# Reshaping a minibinder for type-1A pilin

The target was type-1A pilin from Enterobacterales.

Target sequence: MHKFTFMLLAIFSAPLFADLGHVNLIMTGTVLQESCDISADTKNQTVTIGSFSSAEFKSVGSVTTAVPFTIQLNKCSPNISTAGVTFNGTQFGSDPTQLALTDTSGSGDLAVGVVVQVLDNNGPIALNSVNGTRYALHPGDKNKLPFSLRYQATQIPVKPGNGSAVLYFSMDYQ

Starting minibinder: MLTYDLGDISDAQYYKMIARFFDDDDDDDDDETMTLRFPVDLLDEVLDLVRELAIERGAKRVTFTLRLKRNYPIRIR

Co-folded model of the target and the binder:
């Protein structure tokens, strides 16, 4: 009677590819095709809100009458149905809707205690973030997206001066 | 955005171009993460830049997100 102490030799298929998980370079990207042209009148638009006096602001948060402006899109592709707008600029303080004034003329005479707000139909828009409002687009020309601008007091009294600022916008299409 | 002539760029001009694209103030300069912003006309040049940076840093993986985005000014007064 022979009892063989045996080691069961497990036959493994040798892994043919011992160097798993290494990739020299992986590049991923999404090119978002721009689907409308920005009209020439919109590309470098100037909006005049108007003059104000310190007496017009009765308390912190007081605002001037909003002045309308539009973003006009031309040659919109029929493959897109909506647009969103992101507004960017220098935020004043901790309120993301408050755009700081900027000395665009170099005169040094900026008002103090006043900021700019950009508005849509739902009220003031937060700067530097995607807002959720989408605008329905028609194919072709003459898509006009309505907005407005106003001043808002951040201190009382407001120190008079120039109310100049720069706001930027960018589009996204779906 | 500036157009770059890659035919005559020296090594020093190449690294200076890299610094411009990273915008020294705003780049997220975490270890293996890079964000590039450029006009679409420079796509081939940017892809070459990404390859050179990956080799220089010994990177095994590069994530590169491409977005075409333009900012337009509204001047207020």

All structures and binding effects described here were computed, not measured.

## Loops and the long strand

The first variant made the change S10Q in a binder loop, where serine had no steady contact with the target. Predicted binding was improved, making this the incumbent, the design to beat. Q10 only grazed target G89, but the pose shifted. Binder K16 gained a salt bridge to target D172 and binder R51 met target L25 and M27, while binder K69 left target S170. The benefit may have come from this repositioning.

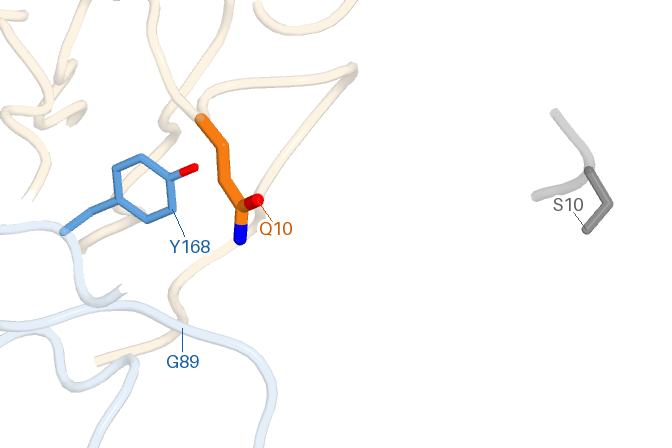
S10Q near target G89 and Y168, with the old binder laid onto the new pose, the old side chain gray, the new one orange and target residues blue. In every panel, a dashed line is a polar contact in that particular model; only those that persist from model to model count as bonds in the text.

Next came A59Q, L66H and I76V. Loop residue A59 had brushed target N24 and L25. In the binder's long final strand, L66 had paired backbones with target T30 and L32 and touched V31, while I76 had nestled against target I49, V116, L149 and A165. The combination was predicted to be deleterious and was dropped. H66 kept leucine's contacts, but V76 no longer reached L149. An underfilled hydrophobic pocket is one plausible cause.

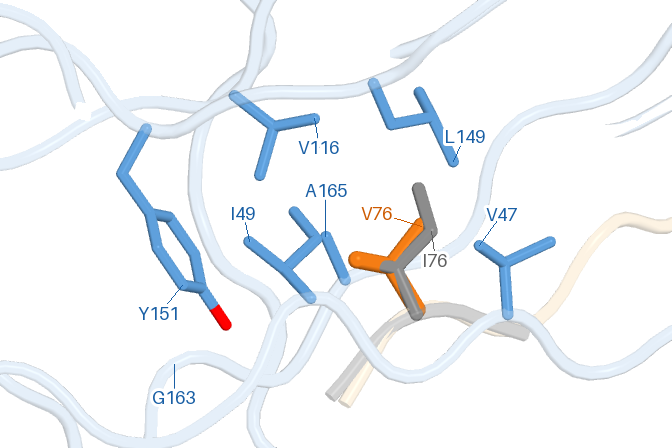
I76V among target I49, V116, L149 and A165.

K16R and T63D altered the binder lysine that bridged to target D172 and a strand threonine that skimmed target T28. Predicted binding was essentially unchanged, so the incumbent stayed. D63 still skimmed T28, and R16 made no steady contact, suggesting that this salt bridge was not essential.

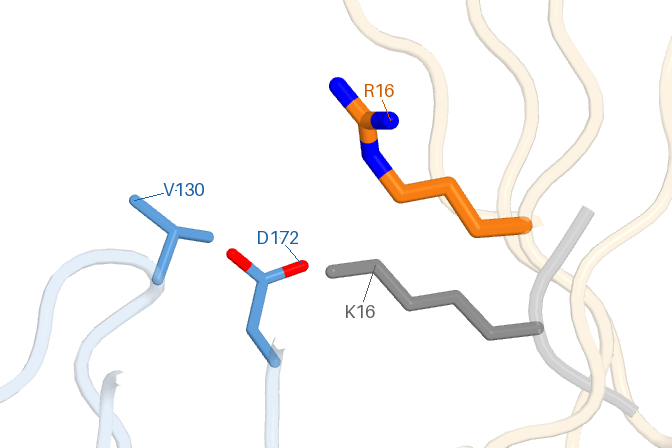
K16R beside target V130 and D172.

Another variant combined D30P, A59V and R77Q. Binder D30 had no steady contact, A59 lay lightly against target N24 and L25, and the terminal R77 touched target T46 while pairing backbones with V47 and I49. These changes were predicted to be advantageous, and all were carried forward. Q77 kept arginine's contacts and added packing and a hydrogen bond with target T48, a natural partner for an amide. Binder Q10 and N71 also gained hydrogen bonds, to target N128 and N88 respectively. P30 and V59 made little or no contact, though no single change could be credited.

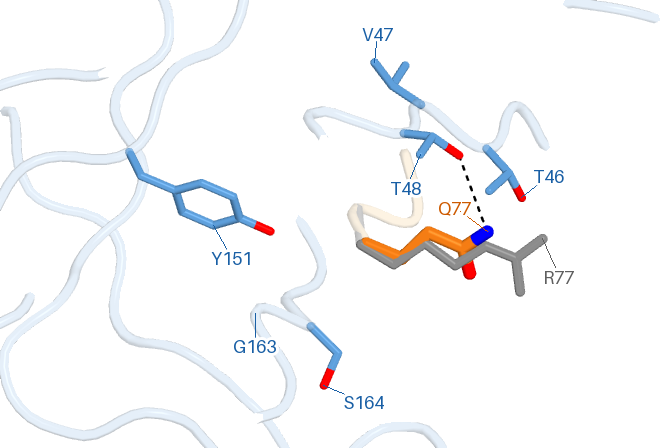
R77Q alongside target T46, V47 and T48.

## Around target D172 and V130

T63D returned, now with K69M. Binder T63 had been just within reach of target T28, and K69 had hydrogen-bonded to the backbone of target M171. Predicted binding improved, and the pair entered the incumbent. M69 rested against target D172, binder R67 gained a hydrogen bond to the backbone of target E34, and Q10 settled onto target G89. Since T63D had appeared in a neutral variant, methionine seemed the likelier contributor, although it was never tested alone.

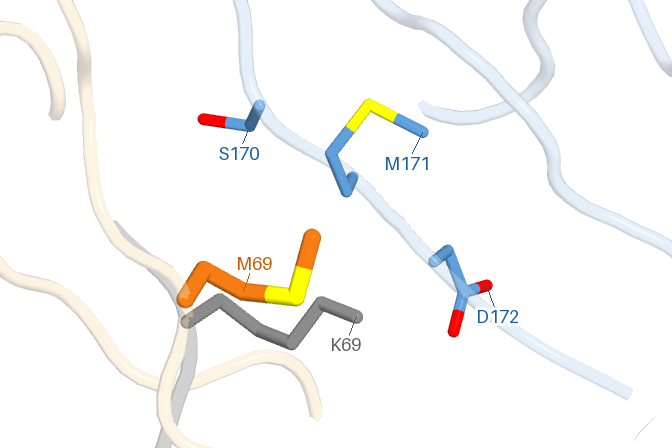
K69M next to target S170, M171 and D172.

In the binder's first strand, T3S removed a methyl group from a residue lying against target V130. It was predicted to be beneficial and was kept. Serine touched the same valine, so the contacts did not explain the gain.

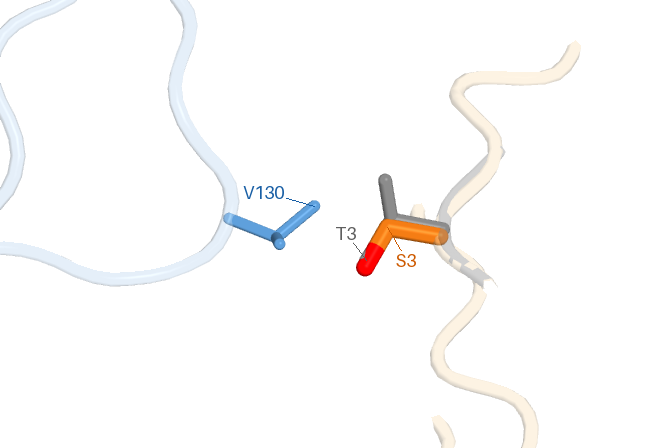
T3S facing target V130.

## Along the strand pairing

R61Y replaced a binder arginine that had only faint contact with target L25 and I26. Predicted binding was sharply reduced, and the change was discarded. Tyrosine packed against I26, but farther along the strand, binder R67 lost its hydrogen bond to target E34 and its packing with D172 and Y173. The local gain may have come at the cost of how the rest of the strand sat.

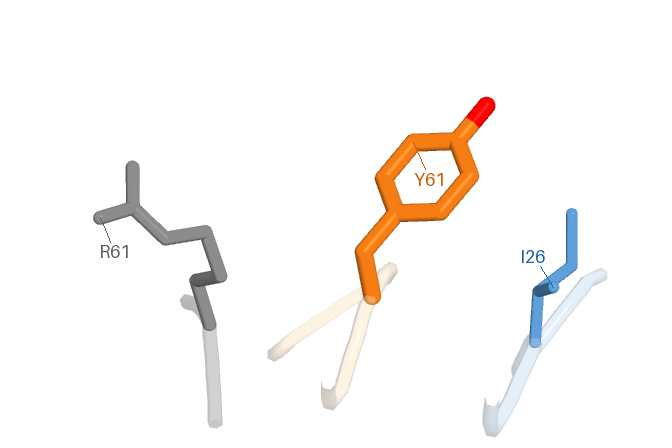
R61Y near target I26, with the old binder laid onto the new pose.

N71S and R75N shortened two polar side chains. Binder N71 had hydrogen-bonded to target N88 and S170 and touched Y168. R75 had bonded to target N44, touched T46 and paired backbones with Q45 and V47. The variant was predicted to be damaging and was set aside. N75 preserved arginine's contacts and added a bond to the Q45 backbone, whereas S71 lost N88, perhaps because serine was too short.

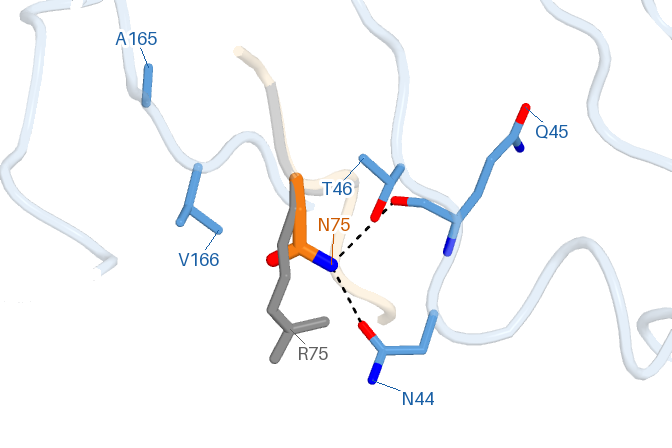
R75N with target N44, Q45 and T46.

R70Y came with I74M. Binder R70 had bonded through its backbone to target S170, while I74 had packed against target F69, L167 and F169 and paired backbones with L167. This pair was predicted to be strongly deleterious and went no further. No reliable pose emerged. Flexible methionine may have suited the hydrophobic site less well than branched isoleucine, but Y70 could also have been responsible.

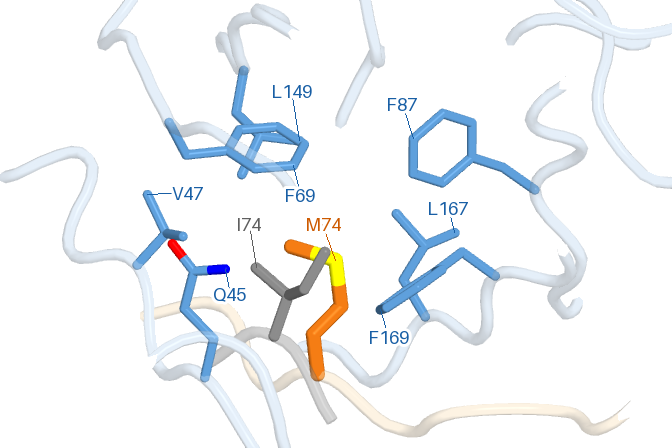
I74M with target F69, L167 and F169.

The next changes were V50L, L66M and R67Q. In the binder's helix, V50 had leaned on target M27, and L66 had paired with the backbone of target T30 and L32. R67 had touched target L32, D172 and Y173, bonded to the E34 and Y173 backbones, and formed a salt bridge with D172. Predicted binding was greatly reduced, leaving the incumbent in place. M66 kept the pairing, but L50 hardly met M27, and uncharged Q67 lost both the salt bridge and the E34 bond. Losses at either site could have mattered.

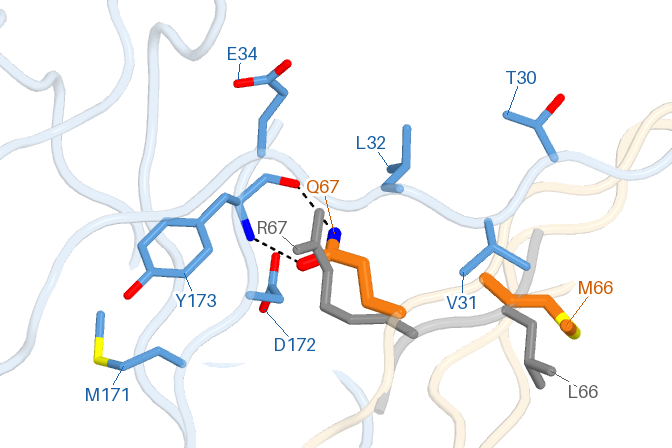
R67Q and L66M near target T30, L32, E34, D172 and Y173.

## The hydrophobic groove and the strand's neighbours

I74Y, on its own, altered the binder isoleucine seated against target F69, L167 and F169. It was predicted to be severely damaging and was rejected. The model found no dependable binding arrangement, suggesting that the site needed a closely matched shape and could not take a bulky ring with a polar tip.

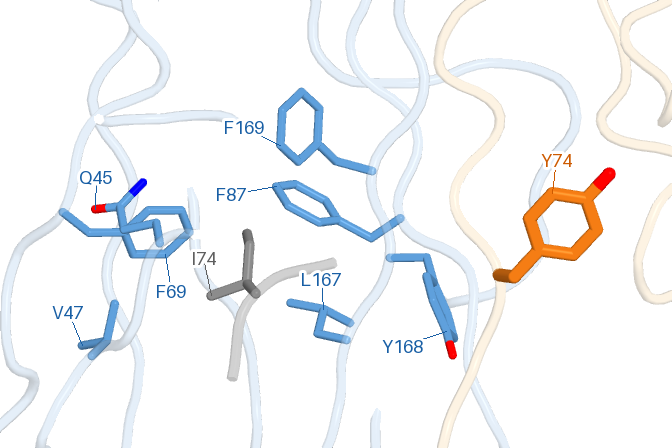
I74Y near target F69, L167 and F169, with the variant laid onto the earlier design's pose.

F64S, R70I and I76M were then made together. Binder F64 had covered target M27, T28 and G29 and paired backbones with T28 and T30. R70 had its backbone bond to target S170, and I76 filled the pocket around target I49, V116, L149 and A165. Predicted binding was much reduced, and the variant was abandoned. Its pose was too uncertain to interpret, but stripping away the aromatic ring and reshaping the pocket residue were both plausible causes.

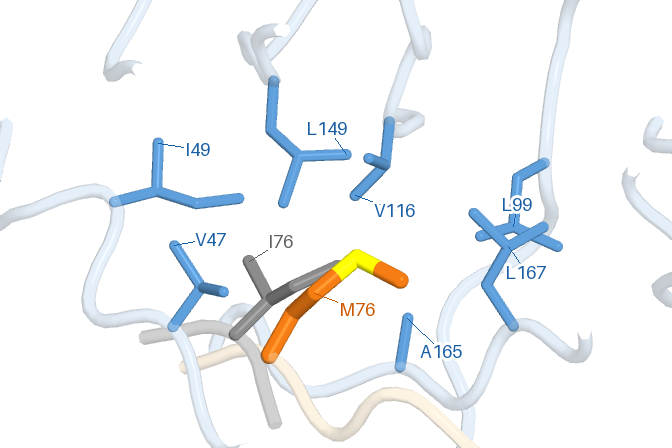
I76M with target I49, V116, L149 and A165.

A12P and R70I paired a binder loop position lacking steady contacts with the arginine whose backbone bonded to target S170. The result was predicted to be beneficial and became the incumbent. P12 made no steady contact either, and I70 kept the backbone bond. Proline may have stiffened the loop, or isoleucine favored the strand shape. This also made R70I an unlikely sole cause of the preceding loss.

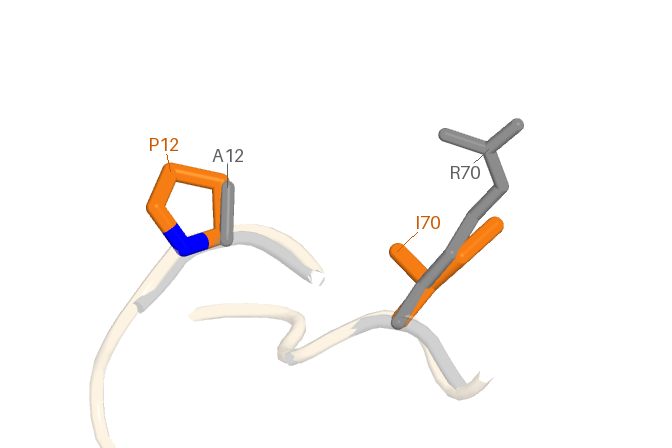
R70I and A12P, with no target residue close enough to be drawn.

V62R changed a binder valine that packed against target M27 and paired backbones with I26 and T28. The change was predicted to be highly deleterious and was not kept. No convincing pose remained, probably because a long, charged side chain was ill suited to close packing against methionine.

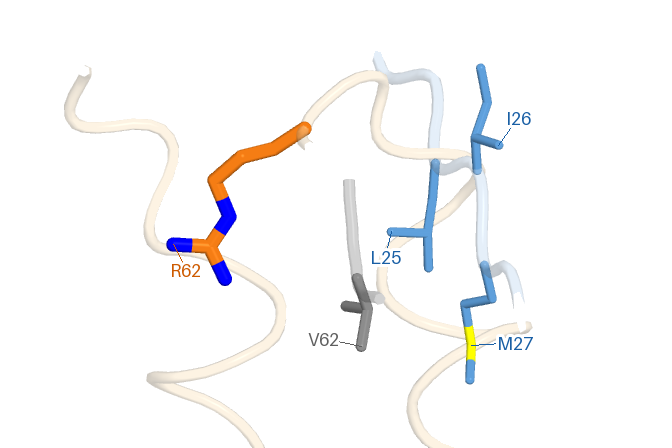
V62R beside target L25, I26 and M27, with the variant laid onto the earlier design's pose.

## The helix and the aromatic contacts

A54I enlarged a binder helix residue that rested on target L25. Predicted binding was markedly reduced, so alanine stayed. I54 touched target V23 instead, and binder V50 and R51 both lost target M27. Binder D8 gained contacts with target G89 and T90, while Q10 left G89. The added bulk seemed to have pushed the helix out of position.

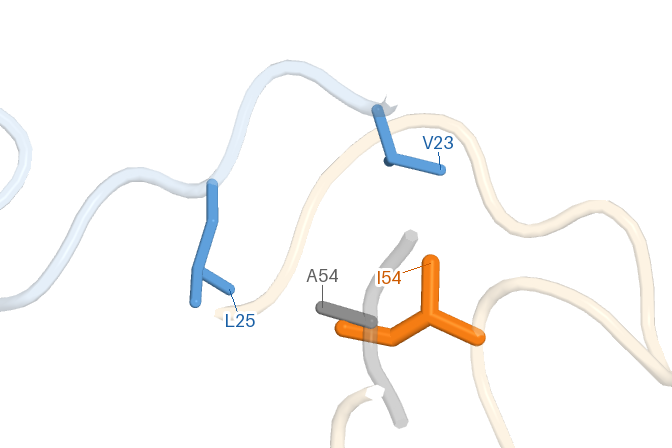
A54I near target V23 and L25.

Y14L and Y72H replaced two binder tyrosines. Y14 had hydrogen-bonded to target N88 and S170, while Y72 had packed against target I38, K43 and F169 and paired backbones with F169. Together they were predicted to be very damaging, and neither was retained. L14, lacking a hydroxyl, made no steady contact, and the smaller H72 lost K43. Binder Q10 also came away from target G89, T90 and Y168. New contacts with target L25 and S129 apparently did not compensate.

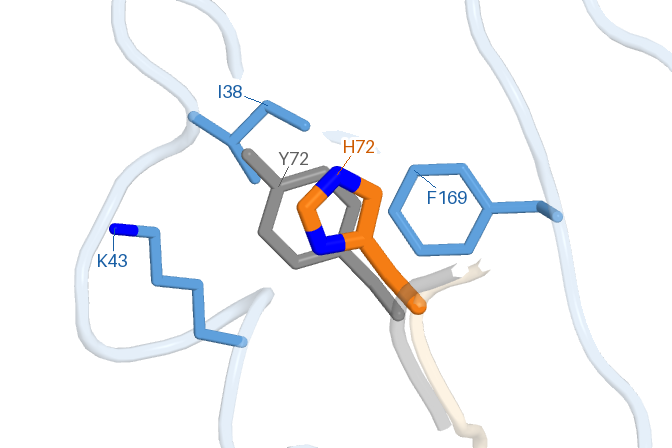
Y72H with target I38, K43 and F169.

L66M, M69Y and I74V revisited the long strand. Binder L66 had paired with target T30 and L32, M69 had touched target D172, and I74 had packed against target F69, L167 and F169. Predicted binding was heavily reduced, and the incumbent stood. M66 gained target V31, and Y69 added packing with target M171 and a hydrogen bond to D172. V74, however, packed only against F169, and binder S3, Q10 and Y14 each lost contact or bonding. Poorer filling at position 74 would fit the other results there, though this variant did not isolate it.

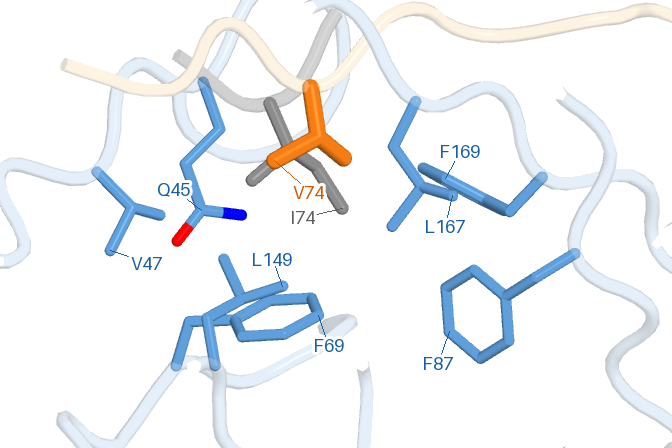
I74V with target F69, L167 and F169.

## What the target wants from a binder

The best design carried T3S, S10Q, A12P, D30P, A59V, T63D, K69M, R70I and R77Q. Its modelled interface was confident, and its predicted binding was greatly improved over the start.

Final sequence: MLSYDLGDIQDPQYYKMIARFFDDDDDDDPDETMTLRFPVDLLDEVLDLVRELAIERGVKRVDFTLRLMINYPIRIQ

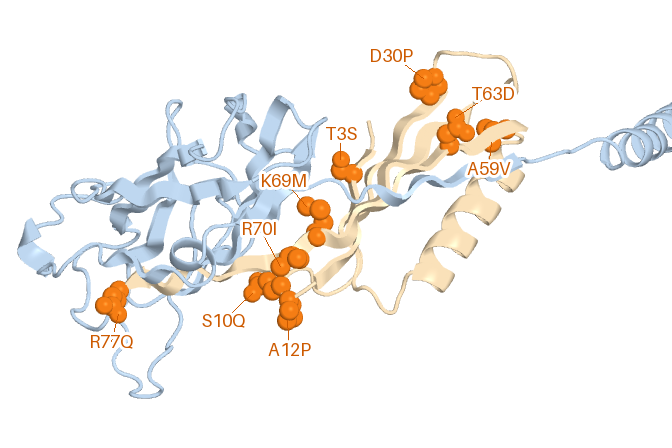
The final complex, with the target pale blue, the binder pale orange and side chains that differ from the start as orange spheres.

The predictions favored a long binder strand, spanning positions 60 to 77, that paired backbones with target I26 to L32, A165 to F169, and Q45 to I49. Its hydrophobic side chains appeared to need a close fit: V62 and F64 against target M27, Y72 against I38 and F169, I74 against F69, L167 and F169, and I76 in the pocket by V116 and L149. The helix did best with compact V50 and A54 against target M27 and L25.

Around this core, the predictions favored polar partners: binder R67 for target D172, Y14 and N71 for N88 and S170, Q10 near G89 and T90, and Q77 for T48. Serine was preferred at binder position 3.

The clearest changes to avoid, each tested alone, were tyrosine at binder position 61 or 74, arginine at 62 and isoleucine at 54. Every variant that replaced I74 or I76 fared worse, though most carried other changes too. Predicted gains came instead from loops and the edges of the interface, with the hydrophobic core left intact.